Designing a helical minibinder against LutR

The site on LutR, an HTH-type transcriptional regulator from Fundidesulfovibrio, posed a problem of mixed chemistry. Its helices presented leucine, valine, phenylalanine and methionine alongside both acidic and basic side chains, so a binder had to cover greasy surface while finding room for charges of either sign. No experimental measurements were used, and all structures and binding effects here are computational predictions.

Target sequence, possibly one domain of the protein: MLDDAHHARFMEMQVARRPGRIRDVMEFRLLLEPEVAALAARRRTPEDLERLRRVLEEQDRCADADFAGLDARFHMALARCTGNEVVWETAAMLRDLVSESRAAPLITEARRAGSLHDHRLILEALEQGDPRACREAMREHLLHTGEEAGQAAARKG

Starting binder, 63 residues: MNYSPEQRRLRRALRDVEAKIAAGEGGPEDELLKRILEIALEQVMKLDAEDRRENRRRGRRRR

Predicted complex (target, then binder):
Amino acid sequence: MLDDAHHARFMEMQVARRPGRIRDVMEFRLLLEPEVAALAARRRTPEDLERLRRVLEEQDRCADADFAGLDARFHMALARCTGNEVVWETAAMLRDLVSESRAAPLITEARRAGSLHDHRLILEALEQGDPRACREAMREHLLHTGEEAGQAAARKG
Amino acid sequence: MNYSPEQRRLRRALRDVEAKIAAGEGGPEDELLKRILEIALEQVMKLDAEDRRENRRRGRRRR
């Protein structure tokens, strides 16, 4: 198992090898995940909602090193709400692509707080069972994430 | 041409939901699922094509 320093260097090397892959992965997420959230709103169960609340609570108190993994778990749990195995498997592939594209350490306290806020809004919309609200909440989240990633890359460039 | 495992699963799932809709058995959930699968398939196809181009450019052998 890689220690934190080796993990960070490995992630930086992945980004350097395929800079266009990050942009493509973010576009994939922006096209797909809002629609997944909309379907989740129609199909979620009380058990699904409880699962999502627990992931968010853990994410809120986790160490920075664990934040990315718990972020992925939130999106995976949302995909699970759709009740479709192929949608879930696609989300798992996206999780792996996102992991490969991340440069560490990119998490700031503001981005961490922003992501948690966005996830709370998605969960609130999901609790209402409103597909349109879920779609828009997820879209806004991904737009925030994409803007921050692009700004960080430009400042380092 | 060999489709990736991801493409094969998506193509089958899309065919299944399209058949349900064509049979008059689909509702708003199925239209939304169809849209999800269409997006996913298109994006997976783009990523697979990019991987093939990168592998050829680097002289890497298939598989």
């Amino acid at each position: 198992m890689l220690d934190d320093a080796h993990h960070a260097r490995f992630m930086e090397m992945q980004v350097a090898r395929r800079p266009g892959r990050i942009r493509d992965v973010m576009e994939f997420r922006l096209l797909l995940e809002p629609e997944v959230a909309a379907l989740a709103a129609r199909r979620r169960t009380p058990e699904d909602l409880e699962r999502l609340r627990r992931v968010l609570e853990e994410q809120d108190r986790c160490a920075d090193a664990d934040f990315a993994g718990l972020d992925a778990r939130f999106h995976m749990a949302l995909a699970r709400c759709t009740g479709n195995e192929v949608v879930w498997e696609t989300a798992a592939m996206l999780r792996d692509l996102v992991s490969e594209s991340r440069a560490a350490p990119l998490i700031t306290e503001a981005r961490r707080a922003g992501s948690l806020h966005d996830h709370r809004l998605i969960l609130e919309a999901l609790e209402q069972g409103d597909p349109r609200a879920c779609r828009e909440a997820m879209r806004e989240h991904l737009l925030h994430t994409g803007e921050e990633a692009g700004q960080a890359a430009a400042r380092k460039g | 041409m060999n489709y990736s495992p991801e493409q094969r699963r998506l193509r089958r799932a899309l065919r299944d939901v399209e058949a349900k809709i064509a049979a008059g058995e689909g509702g708003p959930e199925d239209e939304l699922l169809k849209r999800i699968l269409e997006i996913a398939l298109e994006q997976v196809m783009k990523l697979d094509a990019e991987d093939r181009r990168e592998n050829r450019r680097r002289g890497r052998r298939r598989r």

The starting binder made most of its contacts through its second helix, with the first helix resting against target V86, E89 and M93. In each round a script mutated the template, meaning the best design so far, and the variant was compared with that template. Mutations always refer to the binder.

In round 1, R9S+A40E was predicted to be highly unfavorable for binding. Binder R9, in the first helix, had formed a salt bridge with target E89, while A40, in the second, had only grazed target F28, L32 and T90. The variant could not be placed reliably on the target. Serine could not keep the ion pair, and glutamate would have put a larger, charged group beside mostly nonpolar surface, but this round could not separate the two effects. The template was unchanged.

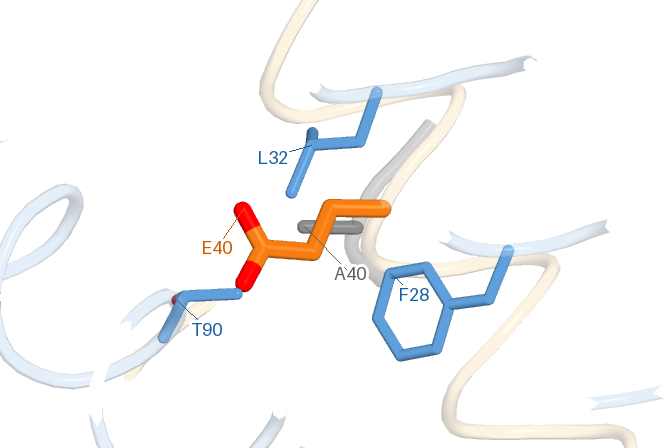
A40E near target F28, L32 and T90, with the variant superimposed on the earlier pose, the old side chain in gray, the new one in orange and target residues in blue. Only one of the repeated predictions is pictured each time, with dashes for its possible hydrogen bonds; the text counts only contacts that most of the models share.

With L33A in round 2, the binder was expected to bind much less avidly. Binder L33 had lain against target L39 and the loop residue N84, and with alanine there the model found no dependable arrangement of the complex. A methyl group was probably too small to fill the space that leucine had covered. Leucine stayed.

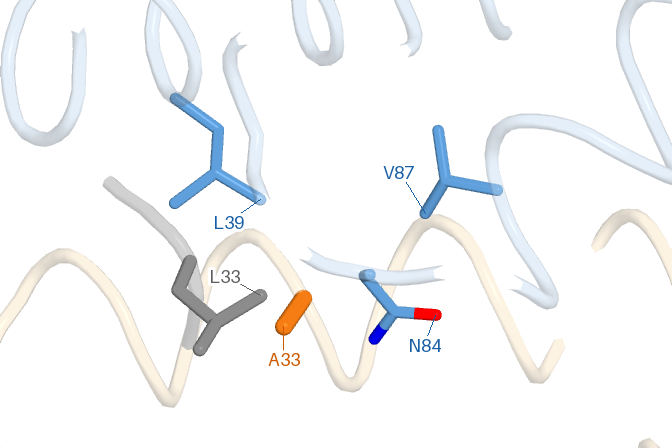
L33A beside target L39, N84 and V87.

Round 3 flagged L32I as a predicted affinity gain. Leucine at this second-helix position had touched target A38 and L39, and isoleucine kept both while also reaching E35. Elsewhere, binder I39 met target F28 and A40 met T90, while contacts lapsed between binder E6 and target M93, E29 and L39, and L33 and N84. Isoleucine is about as large and greasy as leucine but branches nearer the backbone, so the benefit plausibly came from shape and a small resettling of the helix. This variant became the template.

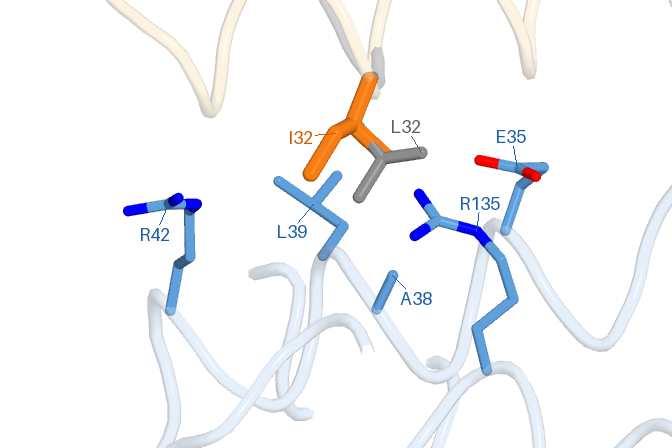
L32I among target E35, A38, L39, R42 and R135, with the old binder superimposed on the new pose.

In round 4, E6R+P28E was computed to be favorable for binding. Binder E6 had no stable partner in the template, whereas arginine lay against target M93. At the start of the second helix, P28 had rested on target R42, and glutamate turned that contact into a salt bridge. Farther along, binder Q43 picked up target L31, and V44 and L47 picked up F28, while the new I39 and A40 contacts from round 3 faded. Either the long arginine chain or the new ion pair could have helped, and both mutations were carried into the template.

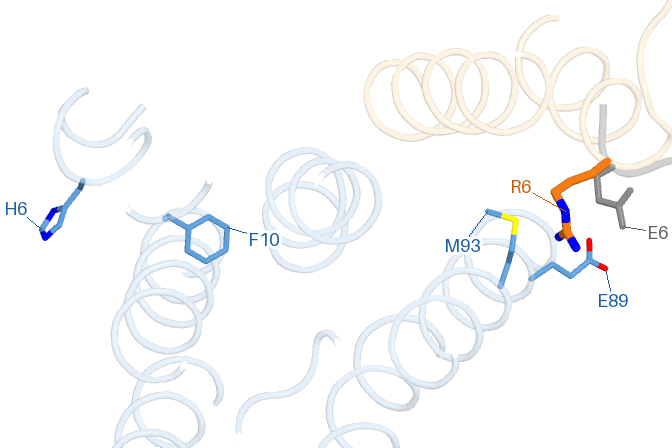
E6R with target H6, F10, E89 and M93.

With R6Y in round 5, the binder was predicted to bind much as before. Tyrosine kept the contact with target M93, spread onto E89 and T90, and hydrogen-bonded to T90. Binder Y3 also reached M93, but binder I36 lost target V87. The broader contact brought no net advantage, suggesting that either large side chain could serve here. Arginine was retained.

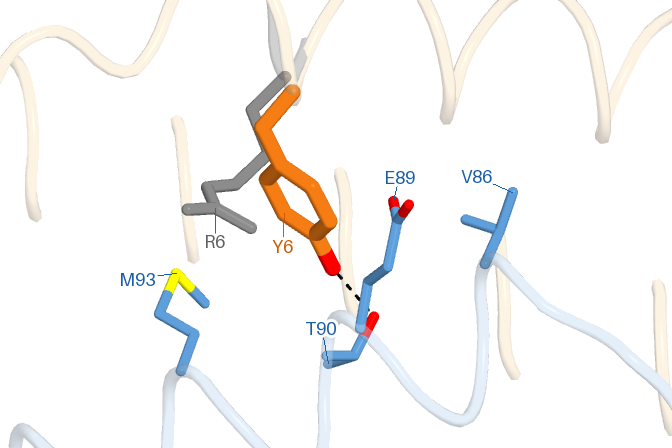
R6Y against target V86, E89, T90 and M93.

Round 6 marked R35E+I39V as a predicted affinity loss. Binder R35 had lain along target E35 and formed a salt bridge with it, despite the nearby positive charge of target R135. Glutamate still touched E35 but set one acid against another. Valine at binder position 39 kept isoleucine's contacts with target L31 and L32, using one carbon fewer. The charge reversal was the more obvious suspect, though thinner packing could also have contributed. Neither mutation was kept.

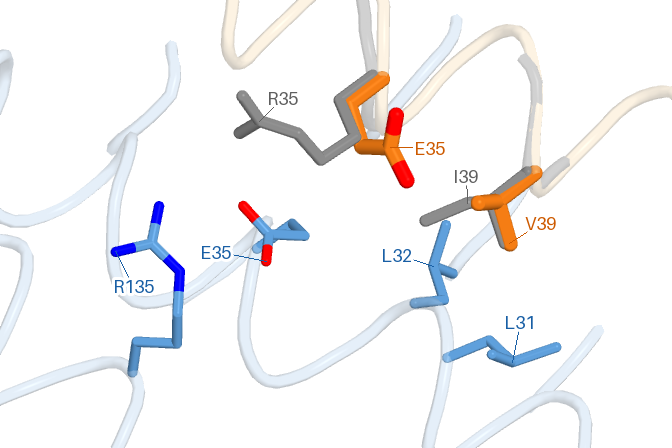
I39V and R35E with target L31, L32, E35 and R135.

In round 7, E50I was predicted to be neutral for binding. Binder E50, toward the far end of the second helix, had sat near the like charge of target D24. Isoleucine removed that pairing but only brushed D24. Repulsion at this edge of the interface probably cost little to begin with, and the template stood.

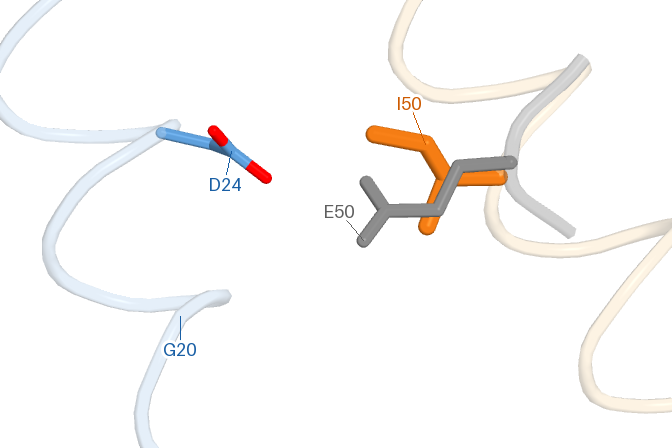
E50I near target G20 and D24.

With I32L+R35A in round 8, the binder was expected to bind less avidly. Back as leucine, binder position 32 held target L39 but lost A38. Alanine at binder position 35 gave up both the packing and the salt bridge with target E35, and binder E28 gained some packing on target R42. Because leucine had already proved the poorer choice in the round 3 prediction, the decline could not be assigned to the missing arginine alone. The variant was dropped.

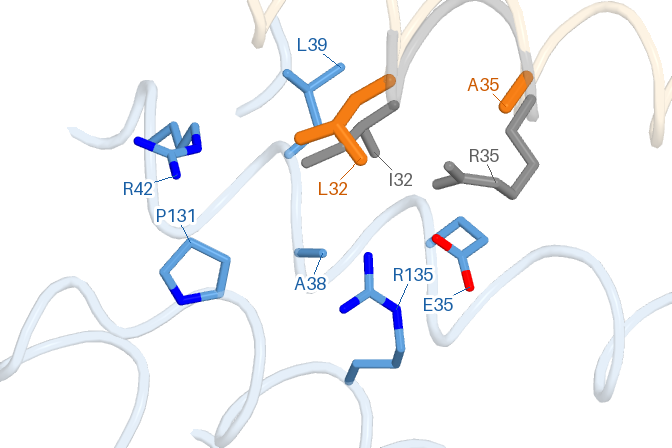
I32L and R35A with target E35, A38, L39, R42, P131 and R135.

Round 9 flagged L33Q as a large predicted loss of affinity. Glutamine still touched target L39, as leucine had, and even added a hydrogen bond to target R43, so the list of contacts alone did not explain the result. Taken with L33A, it suggested that this position needed both bulk and nonpolar character. Alanine lacked the first, while glutamine may have paid to strip water from its amide. Leucine again stayed.

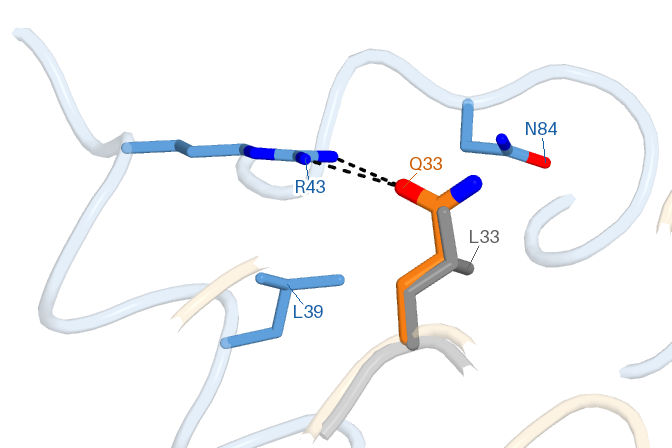
L33Q beside target L39, R43 and N84, with the old binder superimposed on the new pose.

In round 10, L47E was computed to be neutral for binding. Binder L47 had rested on target F28, and glutamate instead formed a salt bridge with target R21. Binder Q43 lost target L31 and V44 lost F28, while I39 regained F28, A40 regained T90, and R35 was no longer close to target R135. The exchange of greasy contact for an ion pair apparently came out even, and it was not adopted.

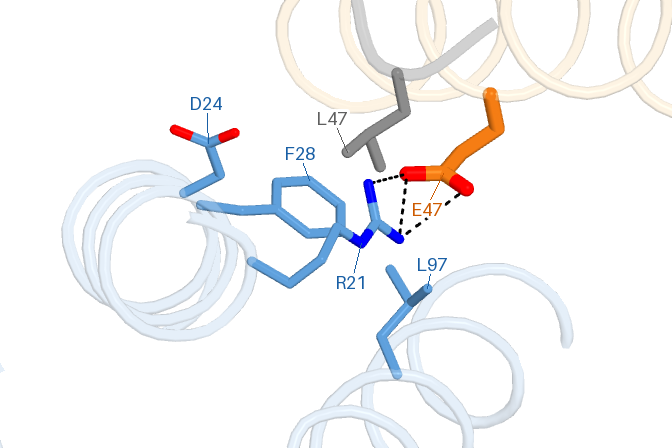
L47E among target R21, D24, F28 and L97.

With Q43K in round 11, the binder was predicted to bind about as well as before. Glutamine had spanned target F28 and L31, whereas lysine held only F28. Binder V44 and L47 left F28 and D51 lost its salt bridge with target R21, but I39 and A40 returned to F28 and T90. The methylene groups of lysine could plausibly cover the aromatic ring much as those of glutamine did. The template kept glutamine.

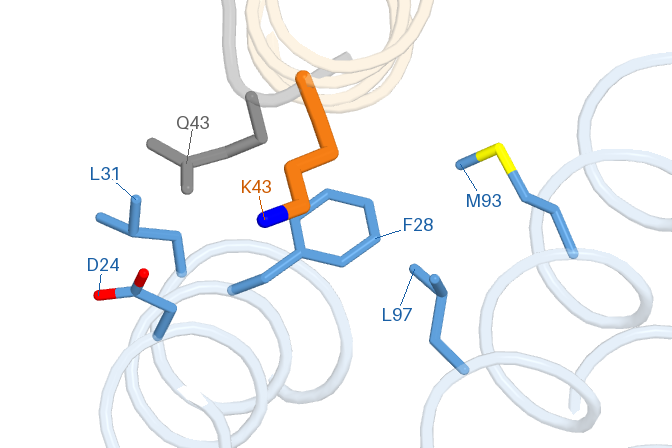
Q43K with target D24, F28, L31, M93 and L97.

Round 12 marked E28D+I36V as making little difference to predicted affinity. The shorter aspartate hardly reached target R42, and the salt bridge was lost. Binder I36 had been nested among target L32, E35, V36, L39 and V87, and valine kept E35, V36 and V87 while losing both leucines. Trimming the two side chains together was tolerated, perhaps because valine still filled the heart of the hydrophobic patch. The template did not change.

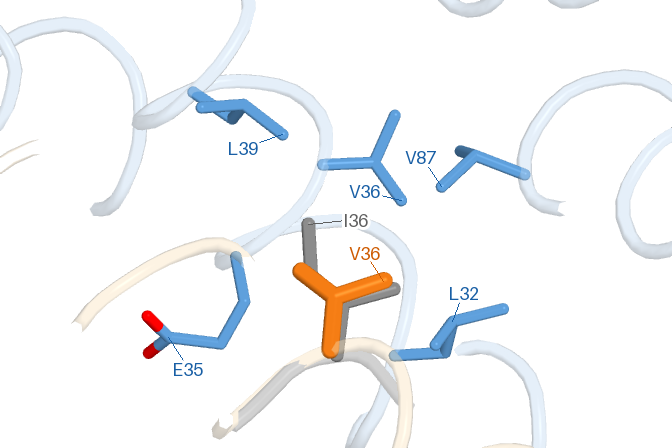
I36V among target L32, E35, V36, L39 and V87.

In round 13, Q43S was predicted to be unfavorable for binding. Serine touched target F28 but not L31, and binder V44 also lost F28. Elsewhere, binder R6 gained a hydrogen bond to the backbone of target E89, and R35 moved away from target R135. Lysine had shed the same L31 and V44 contacts without penalty, so those losses were not a sufficient explanation. More likely, serine was too short to cover this surface as the longer side chains did. It was discarded.

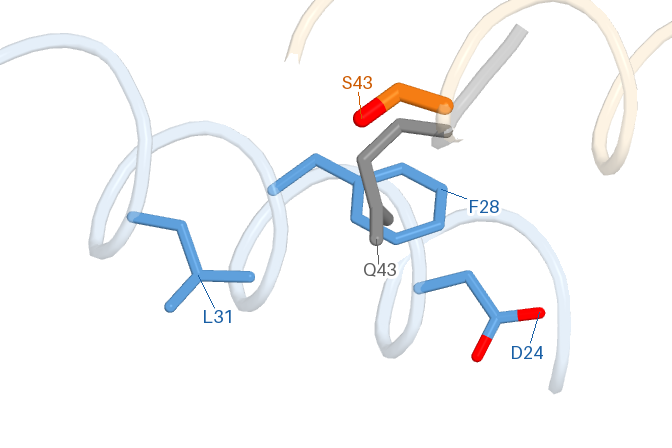
Q43S near target D24, F28 and L31.

With E29R+R35L in round 14, the binder was expected to bind far less avidly. Binder E29 had lain against target R42 and R43, pairing with the charge of R43, and binder R35 had paired with target E35. No trustworthy model of the complex emerged for the variant. It would have placed an arginine next to two others while also removing the partner of E35, and the blame could not be divided. The template was retained.

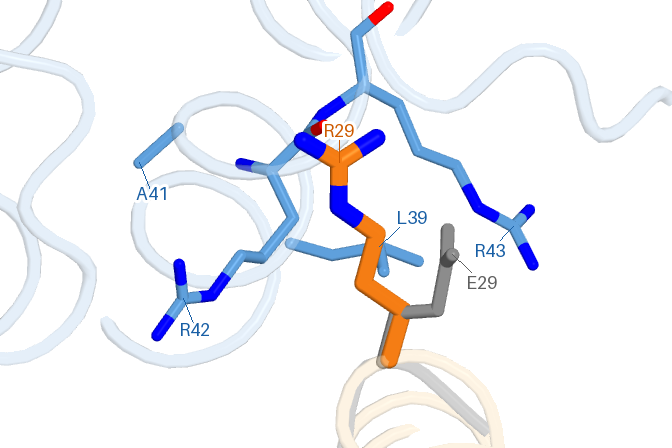
E29R near target L39, A41, R42 and R43, with the variant superimposed on the earlier pose.

Round 15 flagged D30G as likely to leave predicted affinity unchanged. Binder D30 had formed a salt bridge with target R43, and glycine made no lasting contact. Neighboring binder E29 also paired with R43 in the template, which may have made the aspartate redundant. The mutation was not taken up.

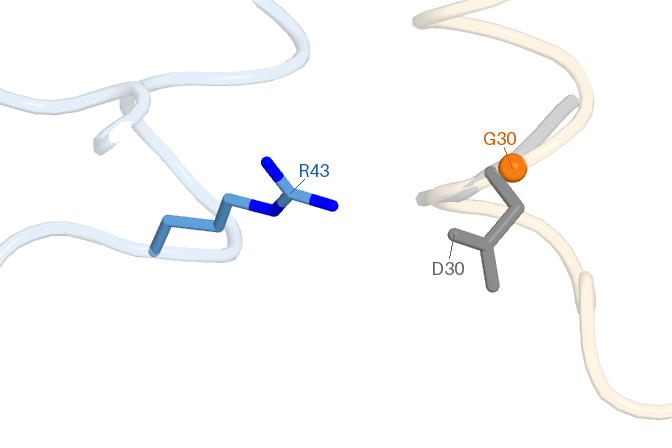
D30G beside target R43.

In round 16, E28M was computed to be neutral for binding. Methionine replaced the salt bridge to target R42 with packing against the same residue, whose long side chain offers nonpolar surface as well as charge. In line with round 12, this suggested that the ion pair was dispensable. Glutamate remained.

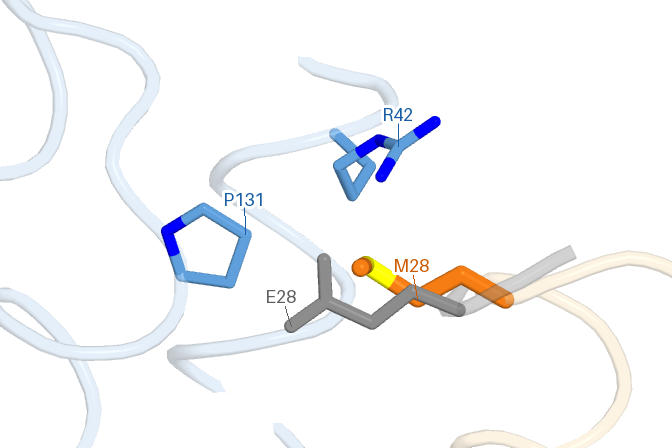
E28M with target R42 and P131.

With R9S+E29S in round 17, the binder was predicted to bind essentially as before. Serine at binder position 9 lost the salt bridge to target E89 and only skimmed V86 and E89. Serine at position 29 still touched target R42 and exchanged the salt bridge to R43 for a hydrogen bond. That R9S was tolerated here pointed toward A40E as the trouble in round 1, although the sequence background differed. The template stood.

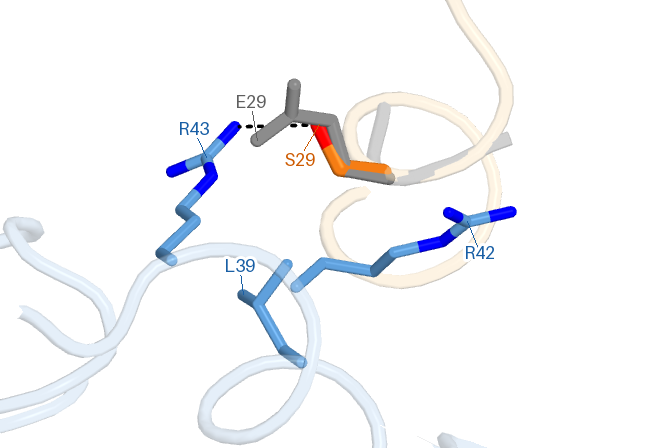
E29S near target L39, R42 and R43.

The best design overall was the round 4 template, carrying E6R+L32I+P28E. It had a confidently modelled interface and was predicted to bind far better than the starting binder.

Final sequence: MNYSPRQRRLRRALRDVEAKIAAGEGGEEDEILKRILEIALEQVMKLDAEDRRENRRRGRRRR

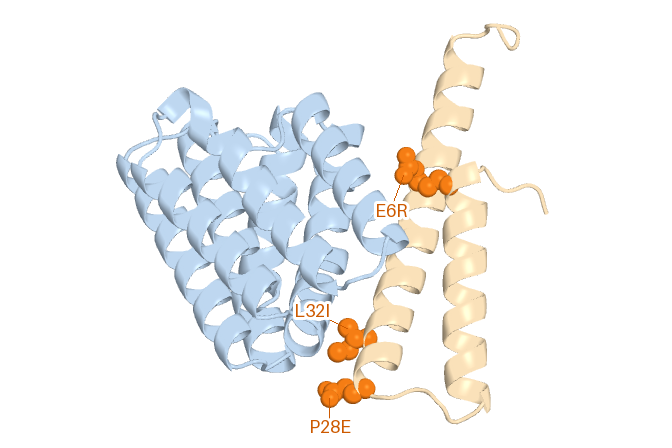
The whole final complex, with the target in pale blue, the binder in pale orange and the side chains that differ from the start as orange spheres.

Overall, the predictions favored a well-fitted hydrophobic face on the binder's second helix. The clearest preferences lay around target A38 and L39: isoleucine over leucine at binder position 32, and leucine over a small or polar residue at 33. Binder I36 and I39 continued that face across target L31, L32, V36 and V87, with valine tolerated at 36. Beside target F28, binder position 43 did better with a long side chain, glutamine or lysine, than with serine, and an acid in place of binder A40 looked risky.

Among the charges, the predictions favored keeping binder R35 opposite target E35, since every variant without it fared worse, though each also carried a second mutation. Acidic or neutral residues suited binder positions 28 to 30, facing target R42 and R43, while arginine at 29 was suspect. Position 6 accepted arginine or tyrosine against target M93. Salt bridges from binder positions 9, 28, 29 and 30 could be given up, and altering the edge at 47 or 50 gained nothing. The main thing to avoid was trading away nonpolar packing at position 33, even for a new hydrogen bond.